# Fitting a minibinder to a polyketide cyclase family protein

A methionine sits in a loop of this target, with a phenylalanine next to it and helices nearby. The target is a Pseudomonadota protein of the polyketide cyclase / dehydrase and lipid transport family, possibly just one domain of it.

Target sequence: MIDAHCHSSSILVRTDAARAFRLMADGGRQGRWALGSWRRRQVDVNTFVGESMFTGAATWVRLHADPERLTVDYEVAASEGALRFRNAARVIDGPALGHPAGTAVVTLFTWRLADQSDDAWAQIGSTHETEMFLIRALLESGRDGEDDDDGDGEA

Starting 67-residue minibinder: MTPEEIMKELFKFTKDTGFNIYDEDDVEKLYKILHEELKDMTPKEQKEAAELFGKLIEQLQEEQKED

Backbone model:
Amino acid sequence: MIDAHCHSSSILVRTDAARAFRLMADGGRQGRWALGSWRRRQVDVNTFVGESMFTGAATWVRLHADPERLTVDYEVAASEGALRFRNAARVIDGPALGHPAGTAVVTLFTWRLADQSDDAWAQIGSTHETEMFLIRALLESGRDGEDDDDGDGEA
Amino acid sequence: MTPEEIMKELFKFTKDTGFNIYDEDDVEKLYKILHEELKDMTPKEQKEAAELFGKLIEQLQEEQKED
Repeated sequence: MIDAHCHSSSILVRTDAARAFRLMADGGRQGRWALGSWRRRQVDVNTFVGESMFTGAATWVRLHADPERLTVDYEVAASEGALRFRNAARVIDGPALGHPAGTAVVTLFTWRLADQSDDAWAQIGSTHETEMFLIRALLESGRDGEDDDDGDGEA
Repeated sequence: MTPEEIMKELFKFTKDTGFNIYDEDDVEKLYKILHEELKDMTPKEQKEAAELFGKLIEQLQEEQKED
């Protein structure tokens, strides 16, 4: 019998892999798609604190991005001192998988804690599935969610 | 309020306000409504609400996407 220890959620997006990776690696902008940690404030170079949309409780996130592999490791905890590895993102160039040029596949992973209840495990899985649509909306808008100069334009 | 009732409220909000899924301020307002309802739900209800919210976002993206 094989027990599930990781949930993965993926979506194909109509943007290049580099742009998709930049969104996933941007801790400030993660609050625009991460329901478990919105309203983010930066507290150190790679460390952010936000709020759970579900409870209002503080959720700390520290990012470790690898631009060569297009991966981001996320440490997540209720306090900075408890930060530990929990989630990850991987971006794959769409053409590498036979999809059209100018596309990418974005995948989120979460690993199950040994003491996580079945209900909490199911909830985070469903949350990651929903976050795929938020990520796609941001990446396909022509805007990357930054406050641009004027450009103003948010494209 | 049930997950289904919240989604109807959110959908009505999007229609009443001319909601733009790509506008950061609009999304913030939608999130505030969602958060206020989620915090009073059980974990099972929160899971269902998150799933329905994803469908709402998908629908809005399709409606507001123009080629």

The binder's second helix lies against that methionine, target Met53, and target Trp38. Its third runs along the target helix carrying Ser126, Thr130 and Phe133.

Every structure here is predicted, and every verdict on binding is computed from those structures, not measured. Each variant mutates the best binder so far, the incumbent, and is compared with it.

## Phenylalanine 53 to tryptophan

Binder Phe53, in the third helix, rests against target Thr130. With tryptophan there, the variant ranks worse. It cannot be placed reliably on the target, perhaps because the larger ring does not fit.

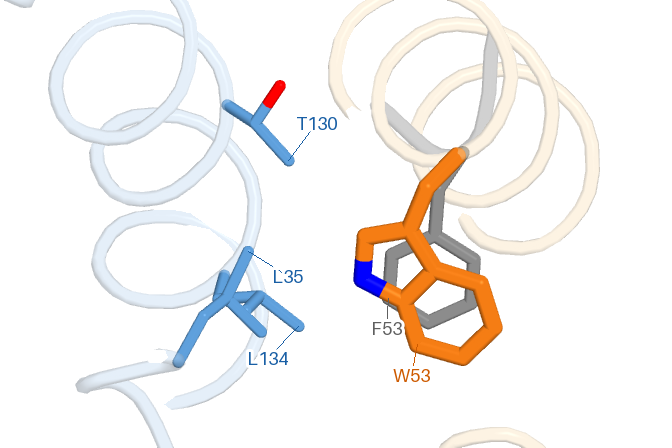
Phenylalanine 53 to tryptophan near target Leu35, Thr130 and Leu134, with the old side chain gray, the new one orange and the target's residues blue. The close-ups each come from a single predicted structure, whose polar contacts are dashed; a bond that most other predictions lack is treated as absent in the text.

## Glutamine 61 to tyrosine

Late in the third helix, binder Gln61 hydrogen-bonds to target Arg136 and touches Ala137. Tyrosine is expected to help, and this variant becomes the incumbent. Tyr61 lies against target Arg136 and Glu140 and hydrogen-bonds to the latter. Its ring probably covers their aliphatic stems while the hydroxyl reaches a polar partner.

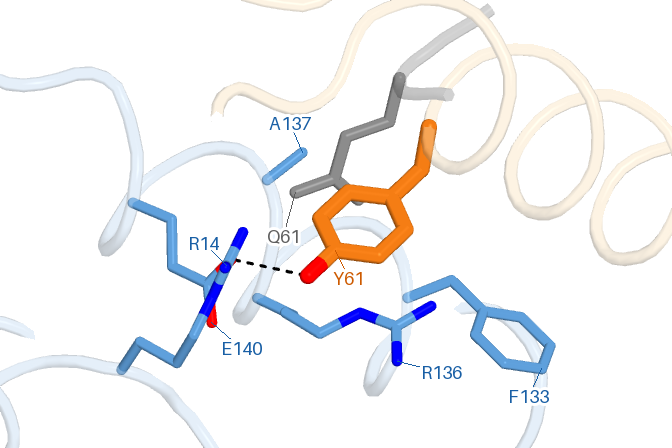
Glutamine 61 to tyrosine, with target Arg14, Arg136, Ala137 and Glu140.

## Tyrosine 31 to aspartate

From the second helix, binder Tyr31 contacts target Arg32, Leu35, Trp38, Met53 and Leu134, and hydrogen-bonds to the Arg32 backbone. Aspartate makes the modelled interaction weaker. It reaches only Trp38 and Met53, and a short, charged side chain likely suits this greasy pocket poorly.

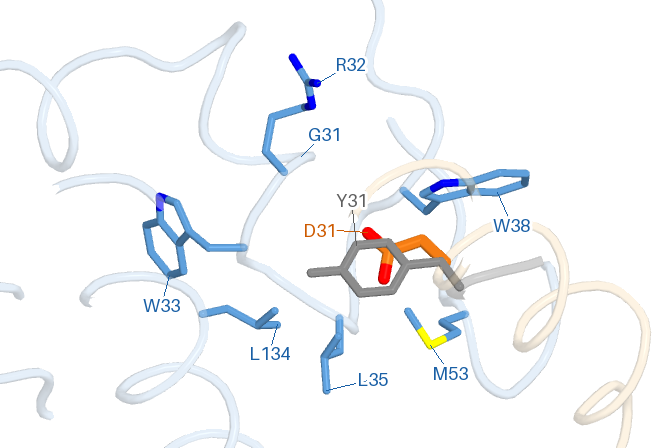
Tyrosine 31 to aspartate among target Arg32, Leu35, Trp38, Met53 and Leu134.

## Phenylalanine 53 to proline

In the incumbent, binder Phe53 leans on target Leu134. The proline variant ranks far worse, and its position on the target is uncertain. Proline removes the aromatic ring and probably disrupts the helix too.

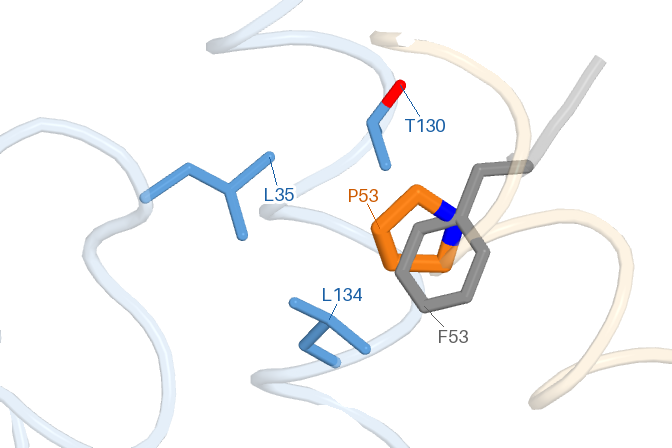
Phenylalanine 53 to proline, near target Leu35, Thr130 and Leu134.

## Lysine 39 to proline

Binder Lys39, at the end of the second helix, only grazes target Phe54. The proline variant is expected to be a stronger binder and takes over as incumbent.

Pro39 merely brushes target Met53, Phe54 and Thr55, but elsewhere binder His35 gains a hydrogen bond to target Glu51, binder Ala50 meets target Phe54, and binder Tyr61 bonds to target Arg14. Proline may help indirectly by shaping the helix end.

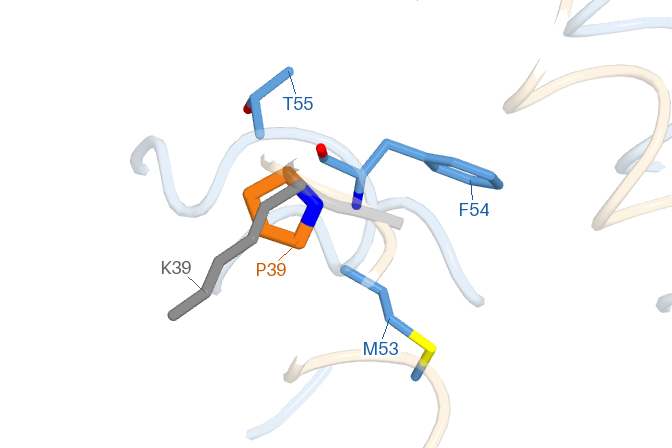
Lysine 39 to proline beside target Met53, Phe54 and Thr55.

## Tyrosine 22 to leucine

Binder Tyr22 sits in a loop, touching target Glu140 and Ser141. Leucine ranks worse. It contacts Ala137 and Ser141, while binder Ile21 loses its hold on target Ala137. A flat ring may cover this edge better than a branched chain.

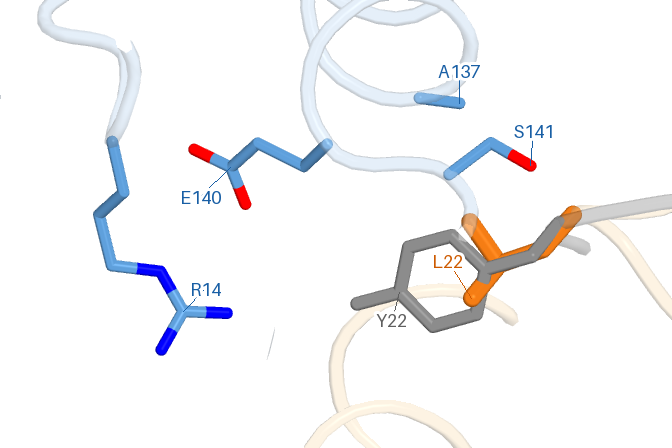
Tyrosine 22 to leucine, with target Arg14, Ala137, Glu140 and Ser141.

## Leucine 38 to proline

Binder Leu38, in the second helix, nestles against target Met53 and Phe54. With proline, the modelled interaction gets far weaker. Pro38 makes no lasting contact, and although binder Met41 now meets target Phe54, binder His35, Gln46 and Tyr61 lose hydrogen bonds. Unlike its neighbour at 39, this proline replaces a hydrophobic anchor, which probably explains the cost.

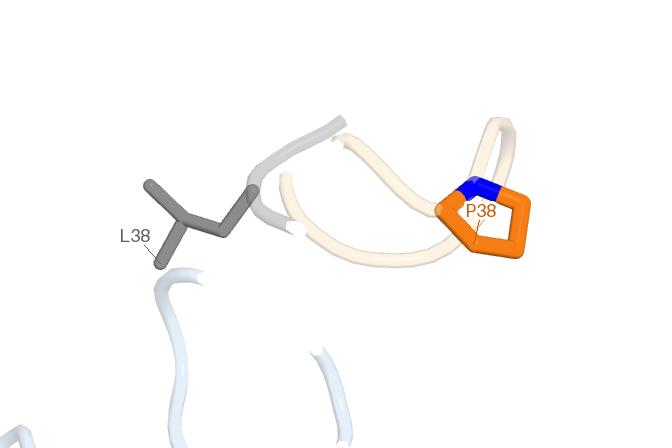
Leucine 38 to proline, with the old binder laid onto the new pose and no target residue close enough to draw.

## Tyrosine 61 to tryptophan

Binder Tyr61 hydrogen-bonds to target Arg14 and Glu140 and lies along Arg136. Tryptophan is expected to hurt. It keeps the Arg136 contact and Glu140 bond, but loses the Arg14 bond and the close fit against Glu140. Tyrosine's shape and hydroxyl seem to matter more than ring size.

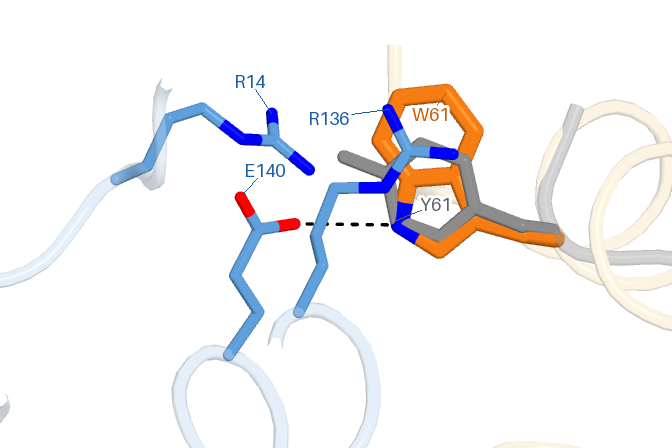
Tyrosine 61 to tryptophan, with target Arg14, Arg136 and Glu140.

## Lysine 47 to serine

Early in the third helix, binder Lys47 touches target Ala122 and Gln123. Serine ranks about the same, so lysine stays. Ser47 still meets Gln123 and hydrogen-bonds to target Ser126, which binder Glu51 releases. The gains and losses may cancel.

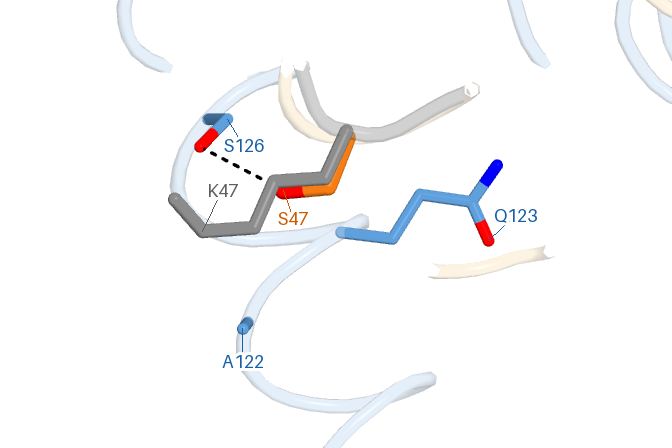
Lysine 47 to serine beside target Ala122, Gln123 and Ser126.

## Glutamate 58 to glutamine

Binder Glu58, in the third helix, rests on target Phe133. Glutamine leaves the modelled interaction essentially unchanged and is not kept. The Phe133 contact survives, suggesting that it needs no negative charge.

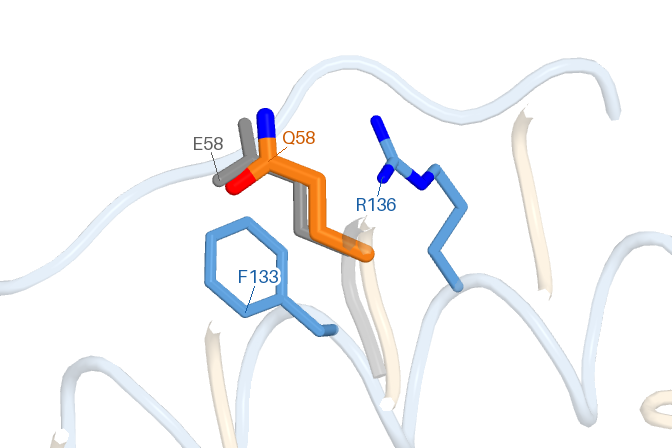
Glutamate 58 to glutamine, with target Phe133 and Arg136.

## Glutamate 51 to tryptophan

Binder Glu51 sits against target Ser126 and hydrogen-bonds to it. The tryptophan variant is expected to be a much weaker binder. Its ring only skims target Ser126, Glu129 and Thr130, apparently giving up a bond without finding a pocket on this polar surface.

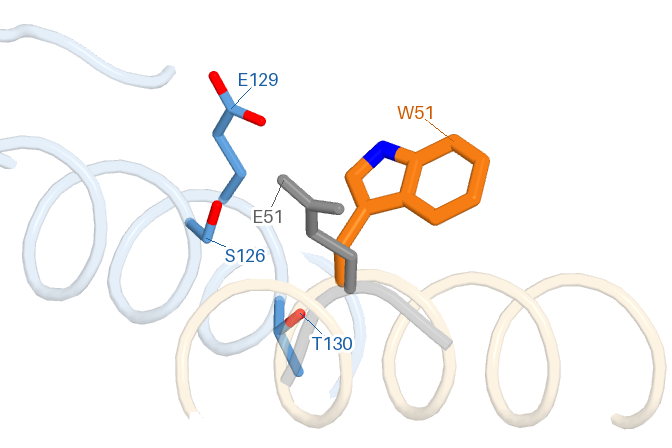
Glutamate 51 to tryptophan, with target Ser126, Glu129 and Thr130.

## Glutamate 58 to arginine

Binder Glu58, still against target Phe133, now becomes arginine. The variant ranks worse. The Phe133 contact remains, but amid other shifts binder Ala50 loses its backbone hydrogen bond to target Thr130. Repulsion from nearby target Arg136 is a plausible cause.

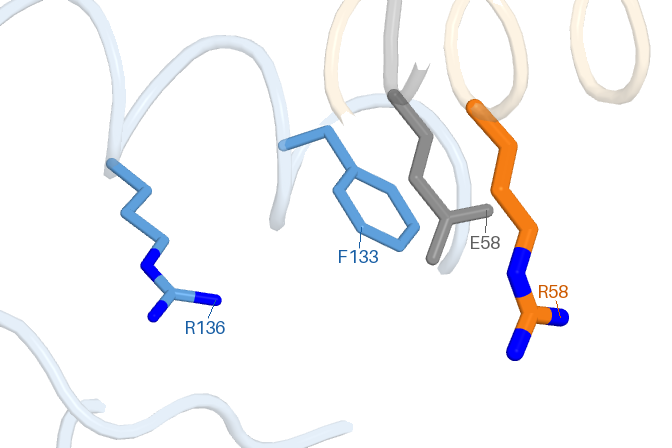
Glutamate 58 to arginine, with target Phe133 and Arg136.

## Lysine 32 to tyrosine

Binder Lys32, in the second helix, makes only glancing contact with target Trp38 and Arg39. Tyrosine strengthens the modelled interaction, giving a new incumbent. The ring settles against both residues, and binder Asp67 gains a salt bridge to target Arg14. Replacing a positive charge beside an arginine with an aromatic surface likely helps.

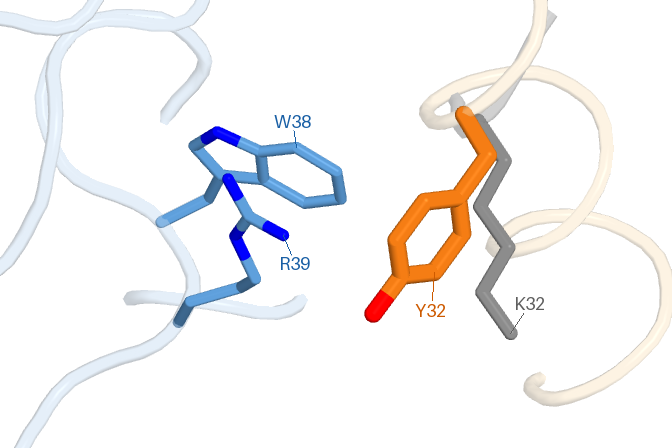
Lysine 32 to tyrosine beside target Trp38 and Arg39.

## Glutamine 46 to leucine and alanine 50 to phenylalanine

Both third-helix binder residues touch target Phe54. Gln46 also hydrogen-bonds to its backbone, while the Ala50 backbone bonds to target Thr130. Together, the mutations rank far worse.

Leu46 reaches target Gln123 but cannot make glutamine's bond. Phe50 reaches target Leu35, while binder His35 lets go of target Met53 and binder Leu38 of target Phe54. The added bulk may push the second helix away, though neither mutation can be blamed alone.

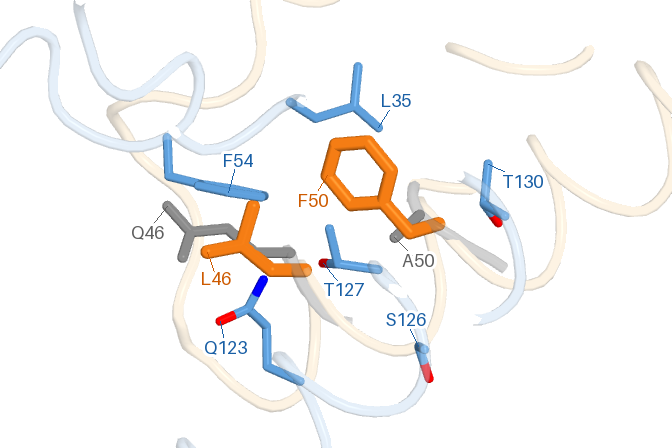
Glutamine 46 to leucine and alanine 50 to phenylalanine, with target Leu35, Phe54, Gln123 and Thr130.

## Lysine 47 to methionine

Binder Lys47 again starts against target Ala122 and Gln123. Methionine is expected to hurt. It touches the same residues, and the distant salt bridge from binder Asp67 to target Arg14 disappears. The local contacts do not explain the result.

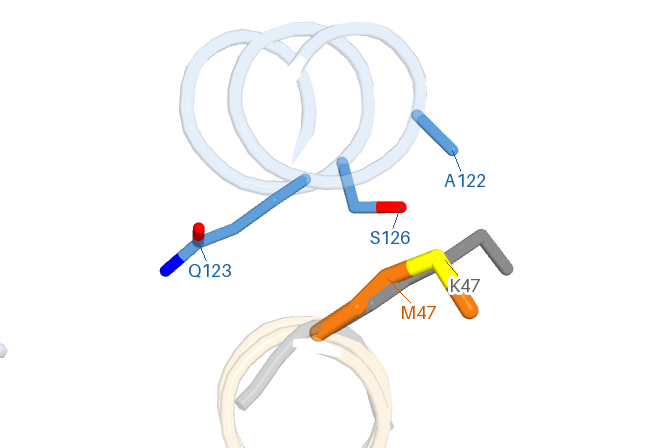
Lysine 47 to methionine beside target Ala122, Gln123 and Ser126.

## Tyrosine 31 to phenylalanine and glutamate 58 to aspartate

Binder Tyr31 fills the pocket by target Trp38 and Met53 and bonds to the target's Arg32 backbone, while binder Glu58 touches target Phe133. The double variant ranks better and becomes the incumbent.

Phe31 gives up the hydrogen bond but keeps all the pocket contacts. Asp58 stays on Phe133 and adds a salt bridge to target Arg136. Either mutation, or both, could account for the gain.

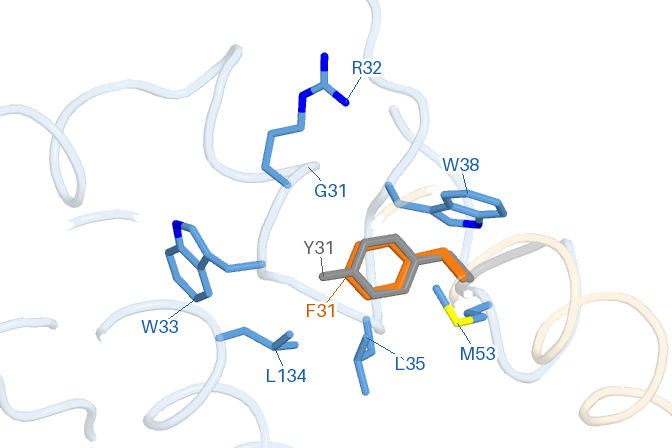
Tyrosine 31 to phenylalanine among target Arg32, Leu35, Trp38, Met53 and Leu134.

## Tyrosine 22 to phenylalanine and histidine 35 to alanine

Binder Tyr22 touches target Glu140 and Ser141. Binder His35 lies against target Trp38 and Met53, hydrogen-bonding to Arg39 and the Met53 backbone. The pair ranks about level with the incumbent, which stays. Phe22 adds target Ala137, while Ala35 retains only Trp38. One mutation may offset the other, or both may matter little.

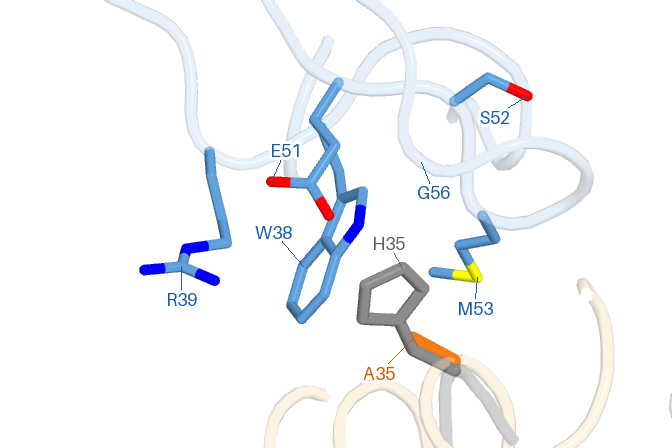
Histidine 35 to alanine, with target Trp38, Arg39, Glu51 and Met53.

## What this target wants

The best design carries Phe31, Tyr32, Pro39, Asp58 and Tyr61. It ranks far better than the start, and its interface is predicted with confidence.

Final sequence: MTPEEIMKELFKFTKDTGFNIYDEDDVEKLFYILHEELPDMTPKEQKEAAELFGKLIDQLYEEQKED

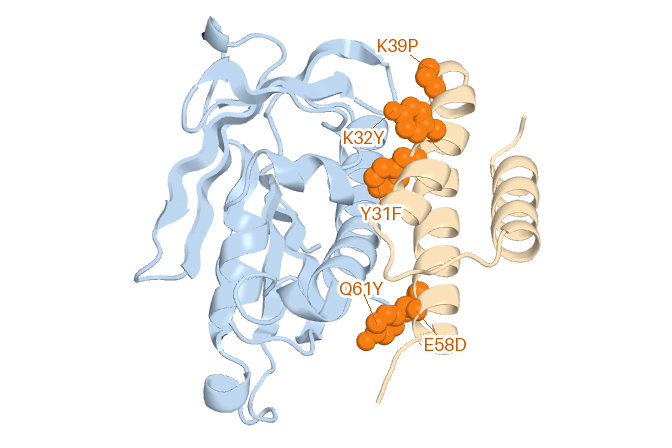
The final complex, with the target pale blue, the binder pale orange and side chains that differ from the start as orange spheres.

The predictions favor a hydrophobic core: an aromatic ring at binder position 31 in the pocket by target Trp38 and Met53, leucine at 38 against target Met53 and Phe54, and phenylalanine at 53 against target Leu35 and Leu134.

At the rim, they favor binder tyrosines at 32, against target Trp38 and Arg39, and at 61, by target Arg136 and Glu140, plus a ring at 22. Binder 58 does best acidic or neutral near target Arg136, and binder Glu51 suits target Ser126. Binder Gln46 and the small Ala50 are best kept as a pair.

They disfavor aspartate at binder 31, arginine at 58, methionine at 47 and tryptophan at 51, 53 or 61. Proline is expected to help at 39, where the helix ends, but to hurt badly in place of the anchors at 38 and 53.